Student: The target is a DUF2508 family protein, with this sequence: MKILLEKLEKLERAEELANRAEADYISEPENEEFEKIFDRAYQNEFAAYDDLAKYIVQITSGEIDEKAARKLIHTKRNELKSLLQA

The starting antibody Fv, numbered sequentially along each chain, is: VH: QVQLQESGPGLVKPSETLSLTCTVSGYFISPVRTWGWIRQPPGKGLEWIGSIDLSGSAYYNPSLKTRVTISVDTSKNQFSLKLSSVTAADTAVYYCARLLVKQDFATGIPSGLVSIWGQGTMVTVSS VL: QSALTQPPSASGSPGQSVTISCTGTSSDIGYSDSVSWYQQHPGKAPKLMIYEVSKRPSGVPDRFSGSKSGNTASLTVSGLQAEDEADYYCSSYTSDDRLVFGGGTKLTVL

This is the structural model for those sequences.
Amino acid sequence: MKILLEKLEKLERAEELANRAEADYISEPENEEFEKIFDRAYQNEFAAYDDLAKYIVQITSGEIDEKAARKLIHTKRNELKSLLQA
Amino acid sequence: QVQLQESGPGLVKPSETLSLTCTVSGYFISPVRTWGWIRQPPGKGLEWIGSIDLSGSAYYNPSLKTRVTISVDTSKNQFSLKLSSVTAADTAVYYCARLLVKQDFATGIPSGLVSIWGQGTMVTVSS
Amino acid sequence: QSALTQPPSASGSPGQSVTISCTGTSSDIGYSDSVSWYQQHPGKAPKLMIYEVSKRPSGVPDRFSGSKSGNTASLTVSGLQAEDEADYYCSSYTSDDRLVFGGGTKLTVL
Repeated sequence: MKILLEKLEKLERAEELANRAEADYISEPENEEFEKIFDRAYQNEFAAYDDLAKYIVQITSGEIDEKAARKLIHTKRNELKSLLQA
Repeated sequence: QVQLQESGPGLVKPSETLSLTCTVSGYFISPVRTWGWIRQPPGKGLEWIGSIDLSGSAYYNPSLKTRVTISVDTSKNQFSLKLSSVTAADTAVYYCARLLVKQDFATGIPSGLVSIWGQGTMVTVSS
Repeated sequence: QSALTQPPSASGSPGQSVTISCTGTSSDIGYSDSVSWYQQHPGKAPKLMIYEVSKRPSGVPDRFSGSKSGNTASLTVSGLQAEDEADYYCSSYTSDDRLVFGGGTKLTVL
């Protein structure tokens, strides 16, 4: 429960950073430094998403597979977050 | 600063092959990006011709697929368009482009947009 | 011809708001978060104004906004200015890696 919340919060921080990096890159697409920052942020977001999905598979003993875990994170995040907050 | 510049003949005879090159300057062609061609007939709208990535995956507008080839030459930092058997309907401004393409982490479904447009080059097909 | 349908023209007076529609299939618009809008002045390459349905690059005025309802995406230009007179194109990126454009809308500022 506590680890799940920590991984969800890490993902949310990674998403925010990737969104800001994307906005900078799209606003100045010729800037290769902004491209590098965006590409790194995008990969960090993917890694955080992947880590959370694999953790969900682990704690459900595989009853939820990775594809279903990714869908849960995508579609039910607000519900999941509400249940996890003390 | 990344810049895209089209080059090639401005006049092409009917039935011949239209051949354009896009030179990418500033930095090397990135393996994580998609490169494409878009055209606009005079007074008309934008039409995507096709796209290619460095894995060699190429995608073409179905209406042009039998006549179009897009290729990349990384040693020259260029990508190219060949459009065969041209007619007057192929008269247009041709833009090369860099696309930002991403994958949805939940579904794998791609999304994309044109992040950089070239300056455009007018190609007229006339006898 | 165009995979996405736009009205061919739109107009408004300075200070007014105009909305340009872009209608497609459920796969191209309805379920897509990959809708973009481009502004094109005569003789120039298009410029990205909106991406991912409603996001605005920095440097694009906040009087430009995007939205989607059902199979229709919309670009709204509020506080119209003379410089907004241009052609506007919507686009979507399909699940089979095709970029599709609307037919374009000529926006006139009266």

Tutor: Every structure and every effect on binding that we discuss is predicted by computation, not measured.

Student: What happens with heavy S30L and L100M together?

Tutor: Predicted binding is about the same, so the starting design remains the parent. In CDR-H1, heavy S30 has no steady contact, whereas leucine reaches the target's F46. In CDR-H3, heavy L100 rests against the target's Y25, I26 and F38, while methionine lies by N19 and E22 as the antibody shifts. A new hydrophobic contact may be offsetting the loss of an old one.

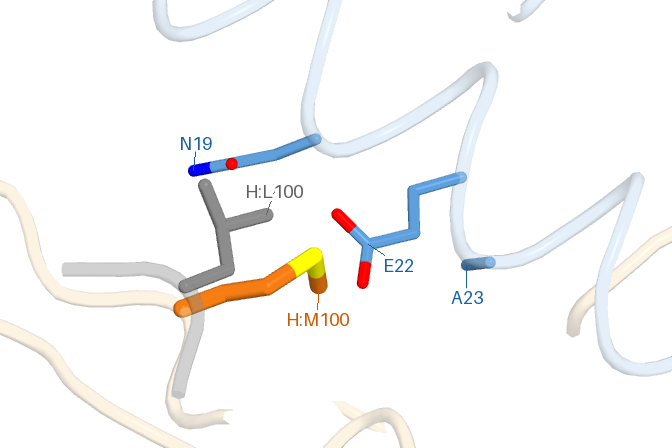
Heavy L100M near target N19, E22 and A23, with the old binder laid onto the new pose; old side chains are gray, new ones orange and target residues blue. Dashes in these pictures mark polar contacts in a single prediction; the description keeps to bonds found in a majority of the models.

Student: How about heavy K102V with light Y51K?

Tutor: That design is predicted to bind far worse, and it has no reliable placement on the target. In the parent, heavy K102 in CDR-H3 forms a salt bridge with the target's E22 and lies against F38 and Y42. Light Y51, a framework residue, covers the target's E22 and I26. The mutations remove a charge partner and an aromatic surface, and this pair cannot tell us what each costs.

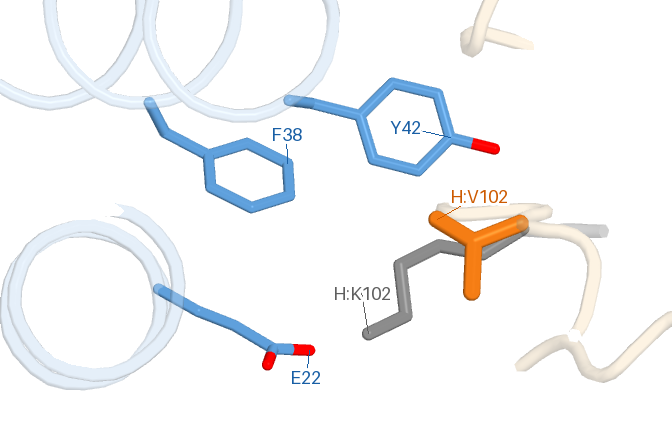
Heavy K102V with target E22, F38 and Y42.

Student: And light Y51M alone?

Tutor: The calculation strongly disfavors it, again finding no dependable binding geometry. Methionine is hydrophobic, but it is flexible and lacks a flat ring, so it probably cannot reproduce the tyrosine's fit over the target's E22 and I26.

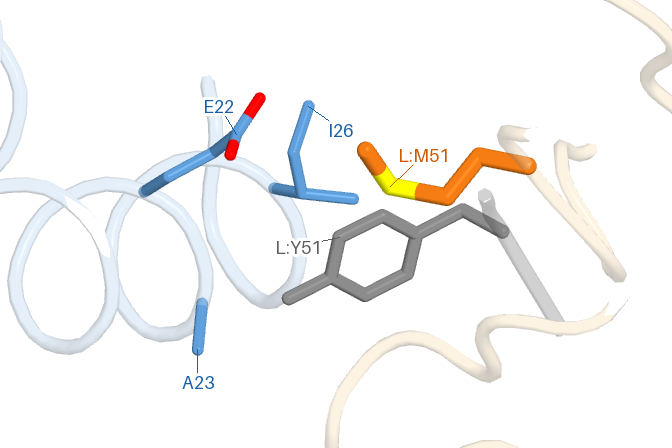
Light Y51M with target E22, A23 and I26.

Student: What about heavy Y27H plus F105Y?

Tutor: Expected affinity is essentially unchanged. In CDR-H1, histidine keeps heavy Y27's contact with the target's E32 and adds a backbone hydrogen bond to it. In CDR-H3, heavy F105 nestles among the target's Y42, E45, F46 and Y49, its backbone hydrogen-bonding to R70. With the antibody slightly repositioned, tyrosine retains E45, F46 and Y49 but loses Y42 and that bond. Gains and losses may cancel.

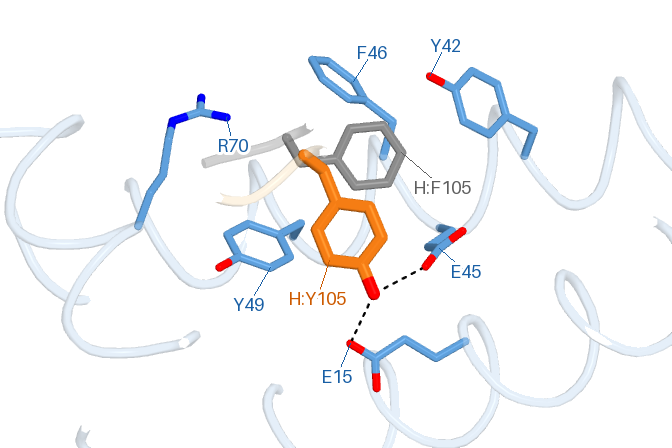
Heavy F105Y with target E15, Y42, E45, F46, Y49 and R70.

Student: Suppose we combine heavy L100I and light P57Q.

Tutor: The pair is predicted to impair binding severely, leaving no trustworthy model of the complex. Heavy L100 and light P57, in CDR-L2, both touch the target's I26 in the parent. Isoleucine branches closer to the backbone than leucine, and glutamine replaces a rigid ring with a flexible polar chain. Either could disturb the fit around I26.

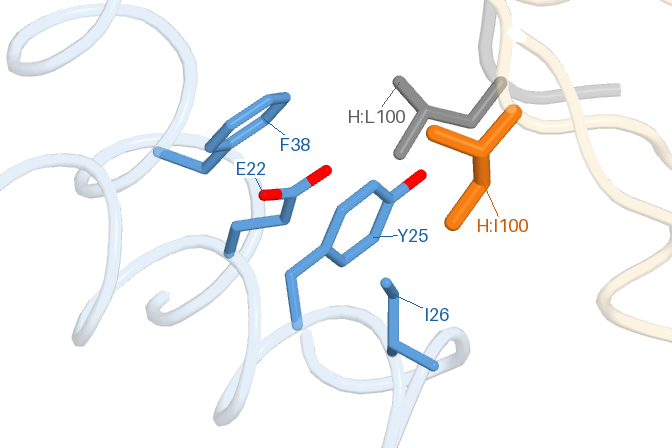
Heavy L100I with target E22, Y25, I26 and F38.

Student: What does heavy Y27L do alongside F105Y?

Tutor: This combination is predicted to bind much worse. The antibody moves, and heavy L27 leaves the target's E32 and only grazes E35. Heavy Y105 touches the target's F46, Y49 and R70 but misses Y42 and E45. Since F105Y is tolerated alongside histidine at heavy 27, the difference points to leucine, at least in this pairing.

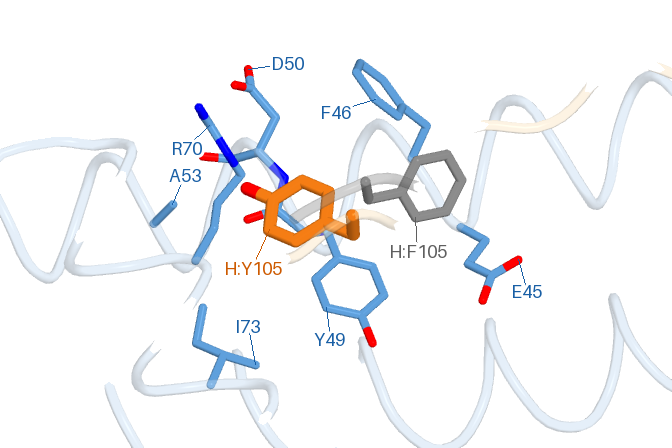
Heavy F105Y with target E45, F46, Y49, D50, A53, R70 and I73.

Student: And heavy Q103W?

Tutor: The calculation rates it about level with the parent. This CDR-H3 residue hydrogen-bonds to the target's Y42 through its backbone, and tryptophan preserves that bond despite some movement of the antibody. The large ring finds no steady contact of its own, which may be why it adds nothing.

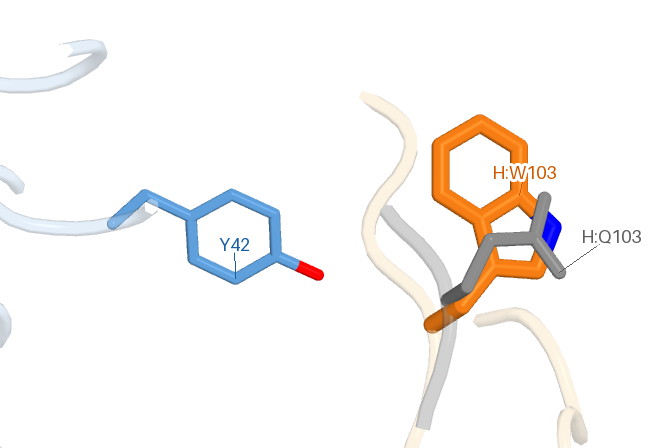
Heavy Q103W with target Y42.

Student: What if light Y51K is made by itself?

Tutor: It is expected to reduce affinity sharply, and the antibody cannot be placed with confidence. Lysine might seem a good partner for the target's E22, but it gives up the ring that also covers I26. So this mutation is enough for a large predicted loss, and the separate effect of heavy K102V remains unknown.

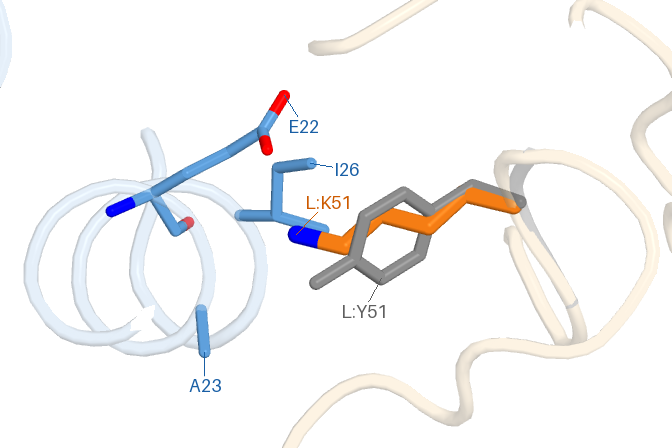
Light Y51K with target E22, A23 and I26, the variant laid onto the parent's pose.

Student: How does light Y51H fare with light P57Q?

Tutor: Together they are strongly disfavored by the calculation. In the shifted complex, the smaller histidine still touches the target's I26 but no longer E22. Light Q57 contacts the target's I26 and S27 and hydrogen-bonds to the I26 backbone, and light S58 settles against S27. These additions apparently do not make up for replacing the tyrosine and proline.

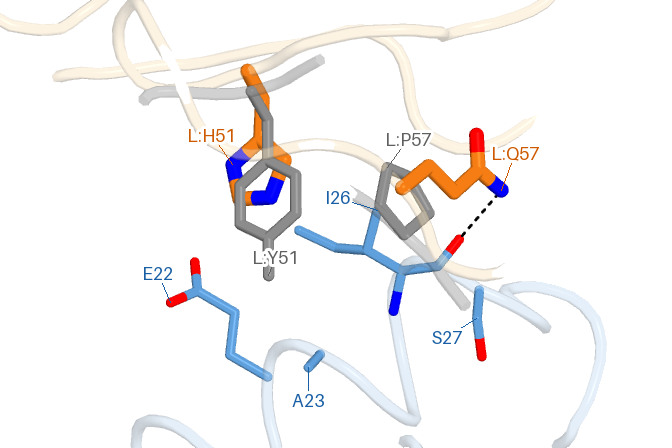
Light P57Q and Y51H with target E22, A23, I26 and S27.

Student: What about light Y51F?

Tutor: It is predicted to bind far worse, although only a hydroxyl is removed. Phenylalanine still meets the target's E22 and I26, with some displacement of the antibody, so the contacts don't explain the loss. A polar group may matter beside the acidic E22, though the parent shows no steady hydrogen bond there.

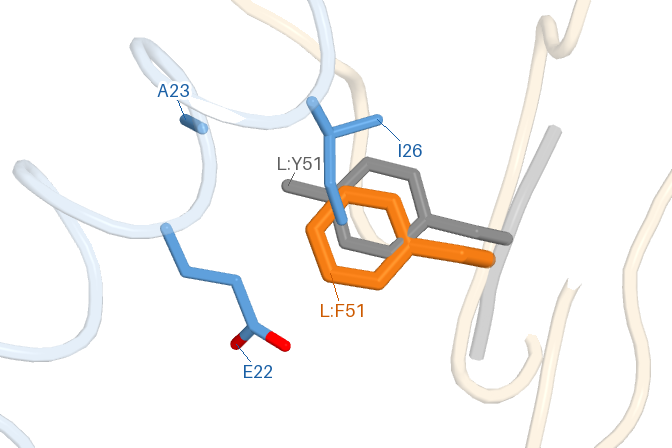
Light Y51F with target E22, A23 and I26.

Student: And light Y51I with light S58N?

Tutor: These are expected to reduce affinity greatly. Isoleucine keeps contact with the target's E22 and I26 but offers neither a ring nor a polar group. In CDR-L2, light S58 has a backbone hydrogen bond to the target's S27; as the antibody shifts, asparagine instead touches A23 and hydrogen-bonds to D24. The loss resembles the other changes at light 51, but S58N could contribute.

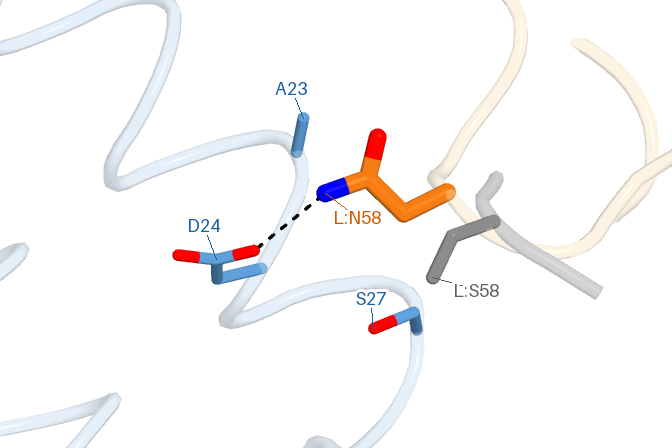
Light S58N with target A23, D24 and S27.

Student: What does light Y51W give?

Tutor: Predicted binding holds about steady, so the parent stays. Tryptophan covers the target's E22 and I26, reaches A23 and hydrogen-bonds to E22. Like tyrosine, it combines a large aromatic surface with a hydrogen-bond donor. That may be the requirement, since phenylalanine lacks the donor, histidine is smaller, and methionine, lysine and isoleucine have no ring.

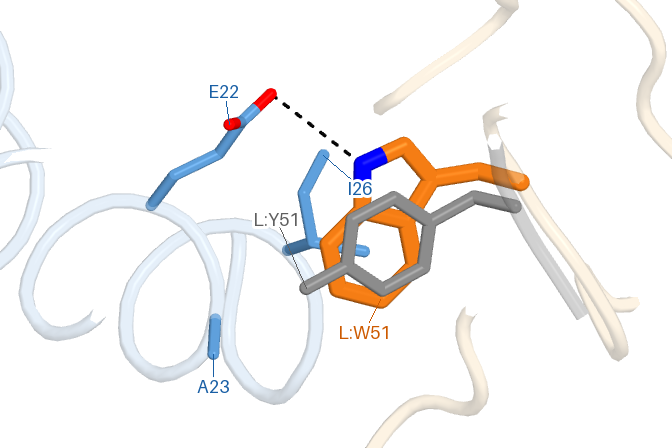
Light Y51W with target E22, A23 and I26.

Student: How about heavy Y27L on its own?

Tutor: It is predicted to impair binding, though less than when paired with F105Y. The antibody shifts, and leucine lies against the target's E35 instead of E32. A purely nonpolar side chain probably suits this acidic surface less well than the polar rings of tyrosine or histidine.

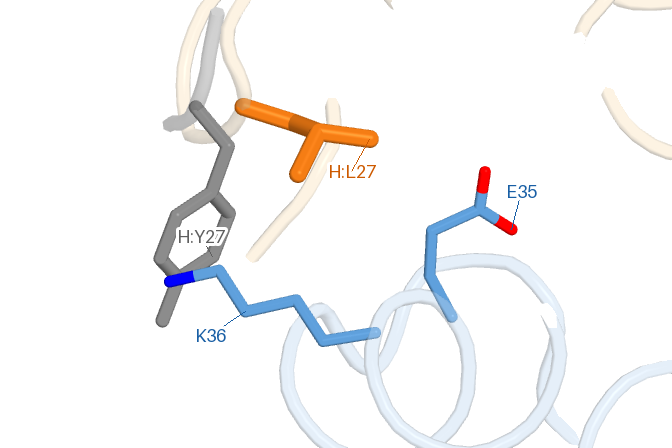
Heavy Y27L with target E35 and K36, the old binder laid onto the new pose.

Student: And heavy T107V?

Tutor: The calculation favors it, and this design becomes the parent. Neither threonine nor valine at this CDR-H3 position makes a steady target contact. The antibody settles a little differently, and heavy Y27 gains a backbone hydrogen bond to the target's E32. Swapping a hydroxyl for a methyl may alter how the loop sits, but direct contacts don't explain the gain.

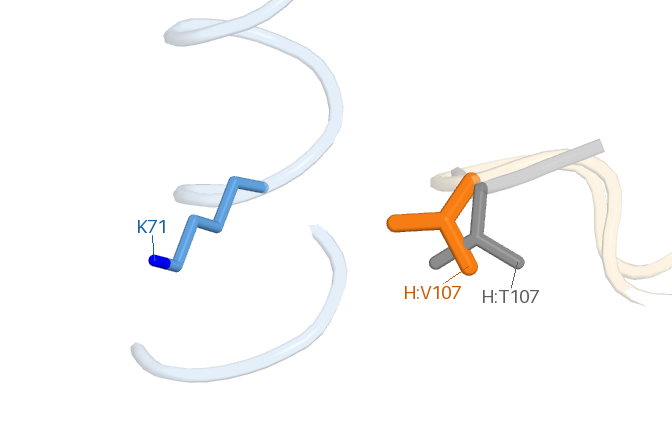
Heavy T107V with target K71.

Student: On that parent, what do heavy A106V and I116T do?

Tutor: The design is predicted to bind much worse. Both positions are in CDR-H3. Heavy A106 touches the target's H74, and valine extends to R70 and K71 as well. Heavy I116 leans on the target's loop residues P29 and E30, whereas threonine just brushes P29. Heavy Y27 loses its hold on E32, although light Y51 gains contact with E22 and light S58 bonds to the A23 backbone. A weaker grip on the target's loop or crowding at heavy 106 could be responsible.

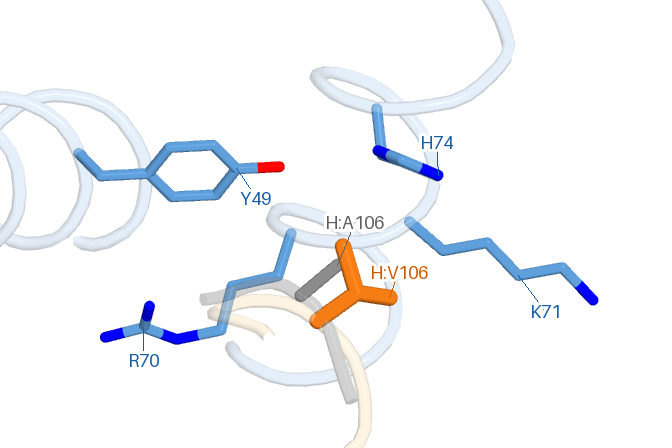
Heavy A106V with target Y49, R70, K71 and H74.

Student: What about heavy A106G?

Tutor: It is expected to reduce affinity. Without the methyl group, the contact with the target's H74 disappears, and the antibody adopts a different orientation. Glycine also loosens the backbone, which may make CDR-H3 harder to hold in place in this parent.

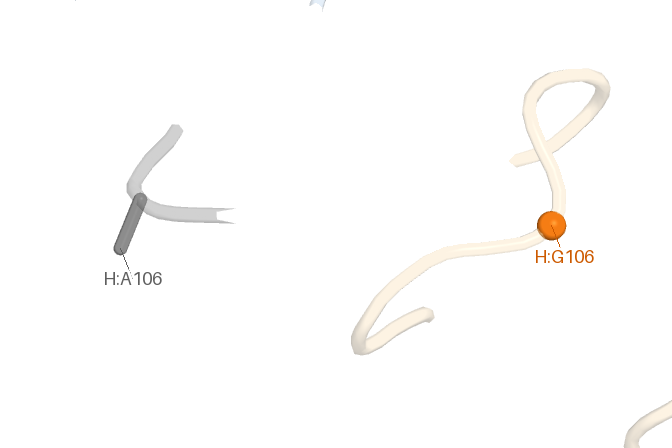
Heavy A106G, with the old binder laid onto the new pose and no target residue close enough to draw.

Student: And heavy I29G together with A106G?

Tutor: This pair is predicted to improve binding and is carried forward. Heavy 29, in CDR-H1, has no steady target contact as either isoleucine or glycine. Heavy G106 only skims the target's Y49, R70, K71 and H74, but heavy D104 now meets H74, and heavy V107 meets K71 and H74. Heavy L113 loses contact with the target's I26. Since A106G alone is disfavored, I29G makes the difference here, perhaps by letting CDR-H1 relax so the antibody seats differently. We don't know what I29G would do alone.

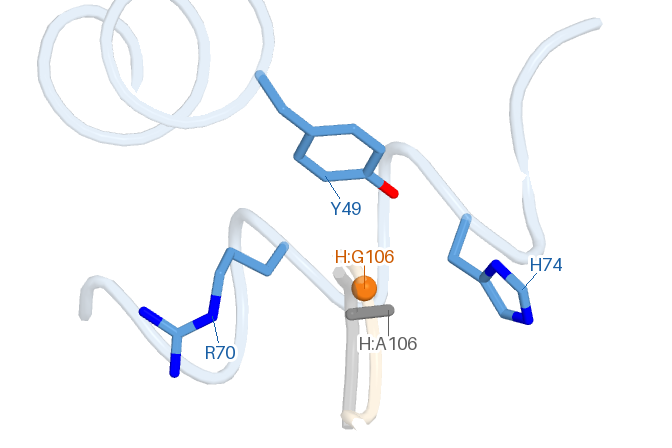
Heavy A106G with target Y49, R70 and H74.

Student: Which design is best overall?

Tutor: The one carrying heavy I29G, A106G and T107V. It is predicted to bind better than the start, and its interface is modelled with confidence. Its sequence is: VH: QVQLQESGPGLVKPSETLSLTCTVSGYFGSPVRTWGWIRQPPGKGLEWIGSIDLSGSAYYNPSLKTRVTISVDTSKNQFSLKLSSVTAADTAVYYCARLLVKQDFGVGIPSGLVSIWGQGTMVTVSS VL: QSALTQPPSASGSPGQSVTISCTGTSSDIGYSDSVSWYQQHPGKAPKLMIYEVSKRPSGVPDRFSGSKSGNTASLTVSGLQAEDEADYYCSSYTSDDRLVFGGGTKLTVL

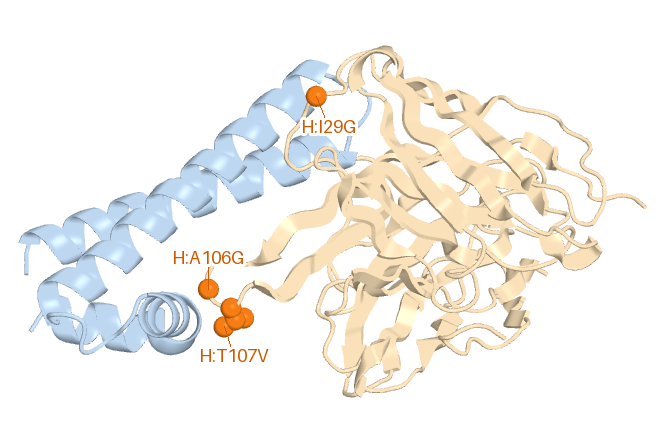
The whole final complex, with the target pale blue, the binder pale orange and side chains that differ from the start as orange spheres.

Student: So what does this target want from a binder?

Tutor: The predictions favor hydrophobic and aromatic contacts flanked by partners for the target's acidic residues. Heavy L100 and light Y51 and P57 surround the target's I26, heavy F105 sits among Y42, E45, F46 and Y49, and heavy I116 rests on P29 and E30. Positive side chains supply salt bridges: heavy K102 to the target's E22, heavy R33 to E35 and D39, and heavy R98 to E35, although none is tested in isolation.

The clearest preference is at light 51, for tyrosine or tryptophan; smaller, nonaromatic or purely nonpolar replacements are best avoided. Heavy 27 seems to prefer a polar ring to leucine, while heavy 103 works through its backbone and tolerates tryptophan. The calculation also disfavors the designs carrying light P57Q, heavy L100I or heavy A106V with I116T, though always in combinations.

The predicted gains come from subtler changes: valine at heavy 107, and glycine at heavy 106 when heavy 29 is also glycine. The favored design keeps the main contact residues and appears to adjust the loops that present them.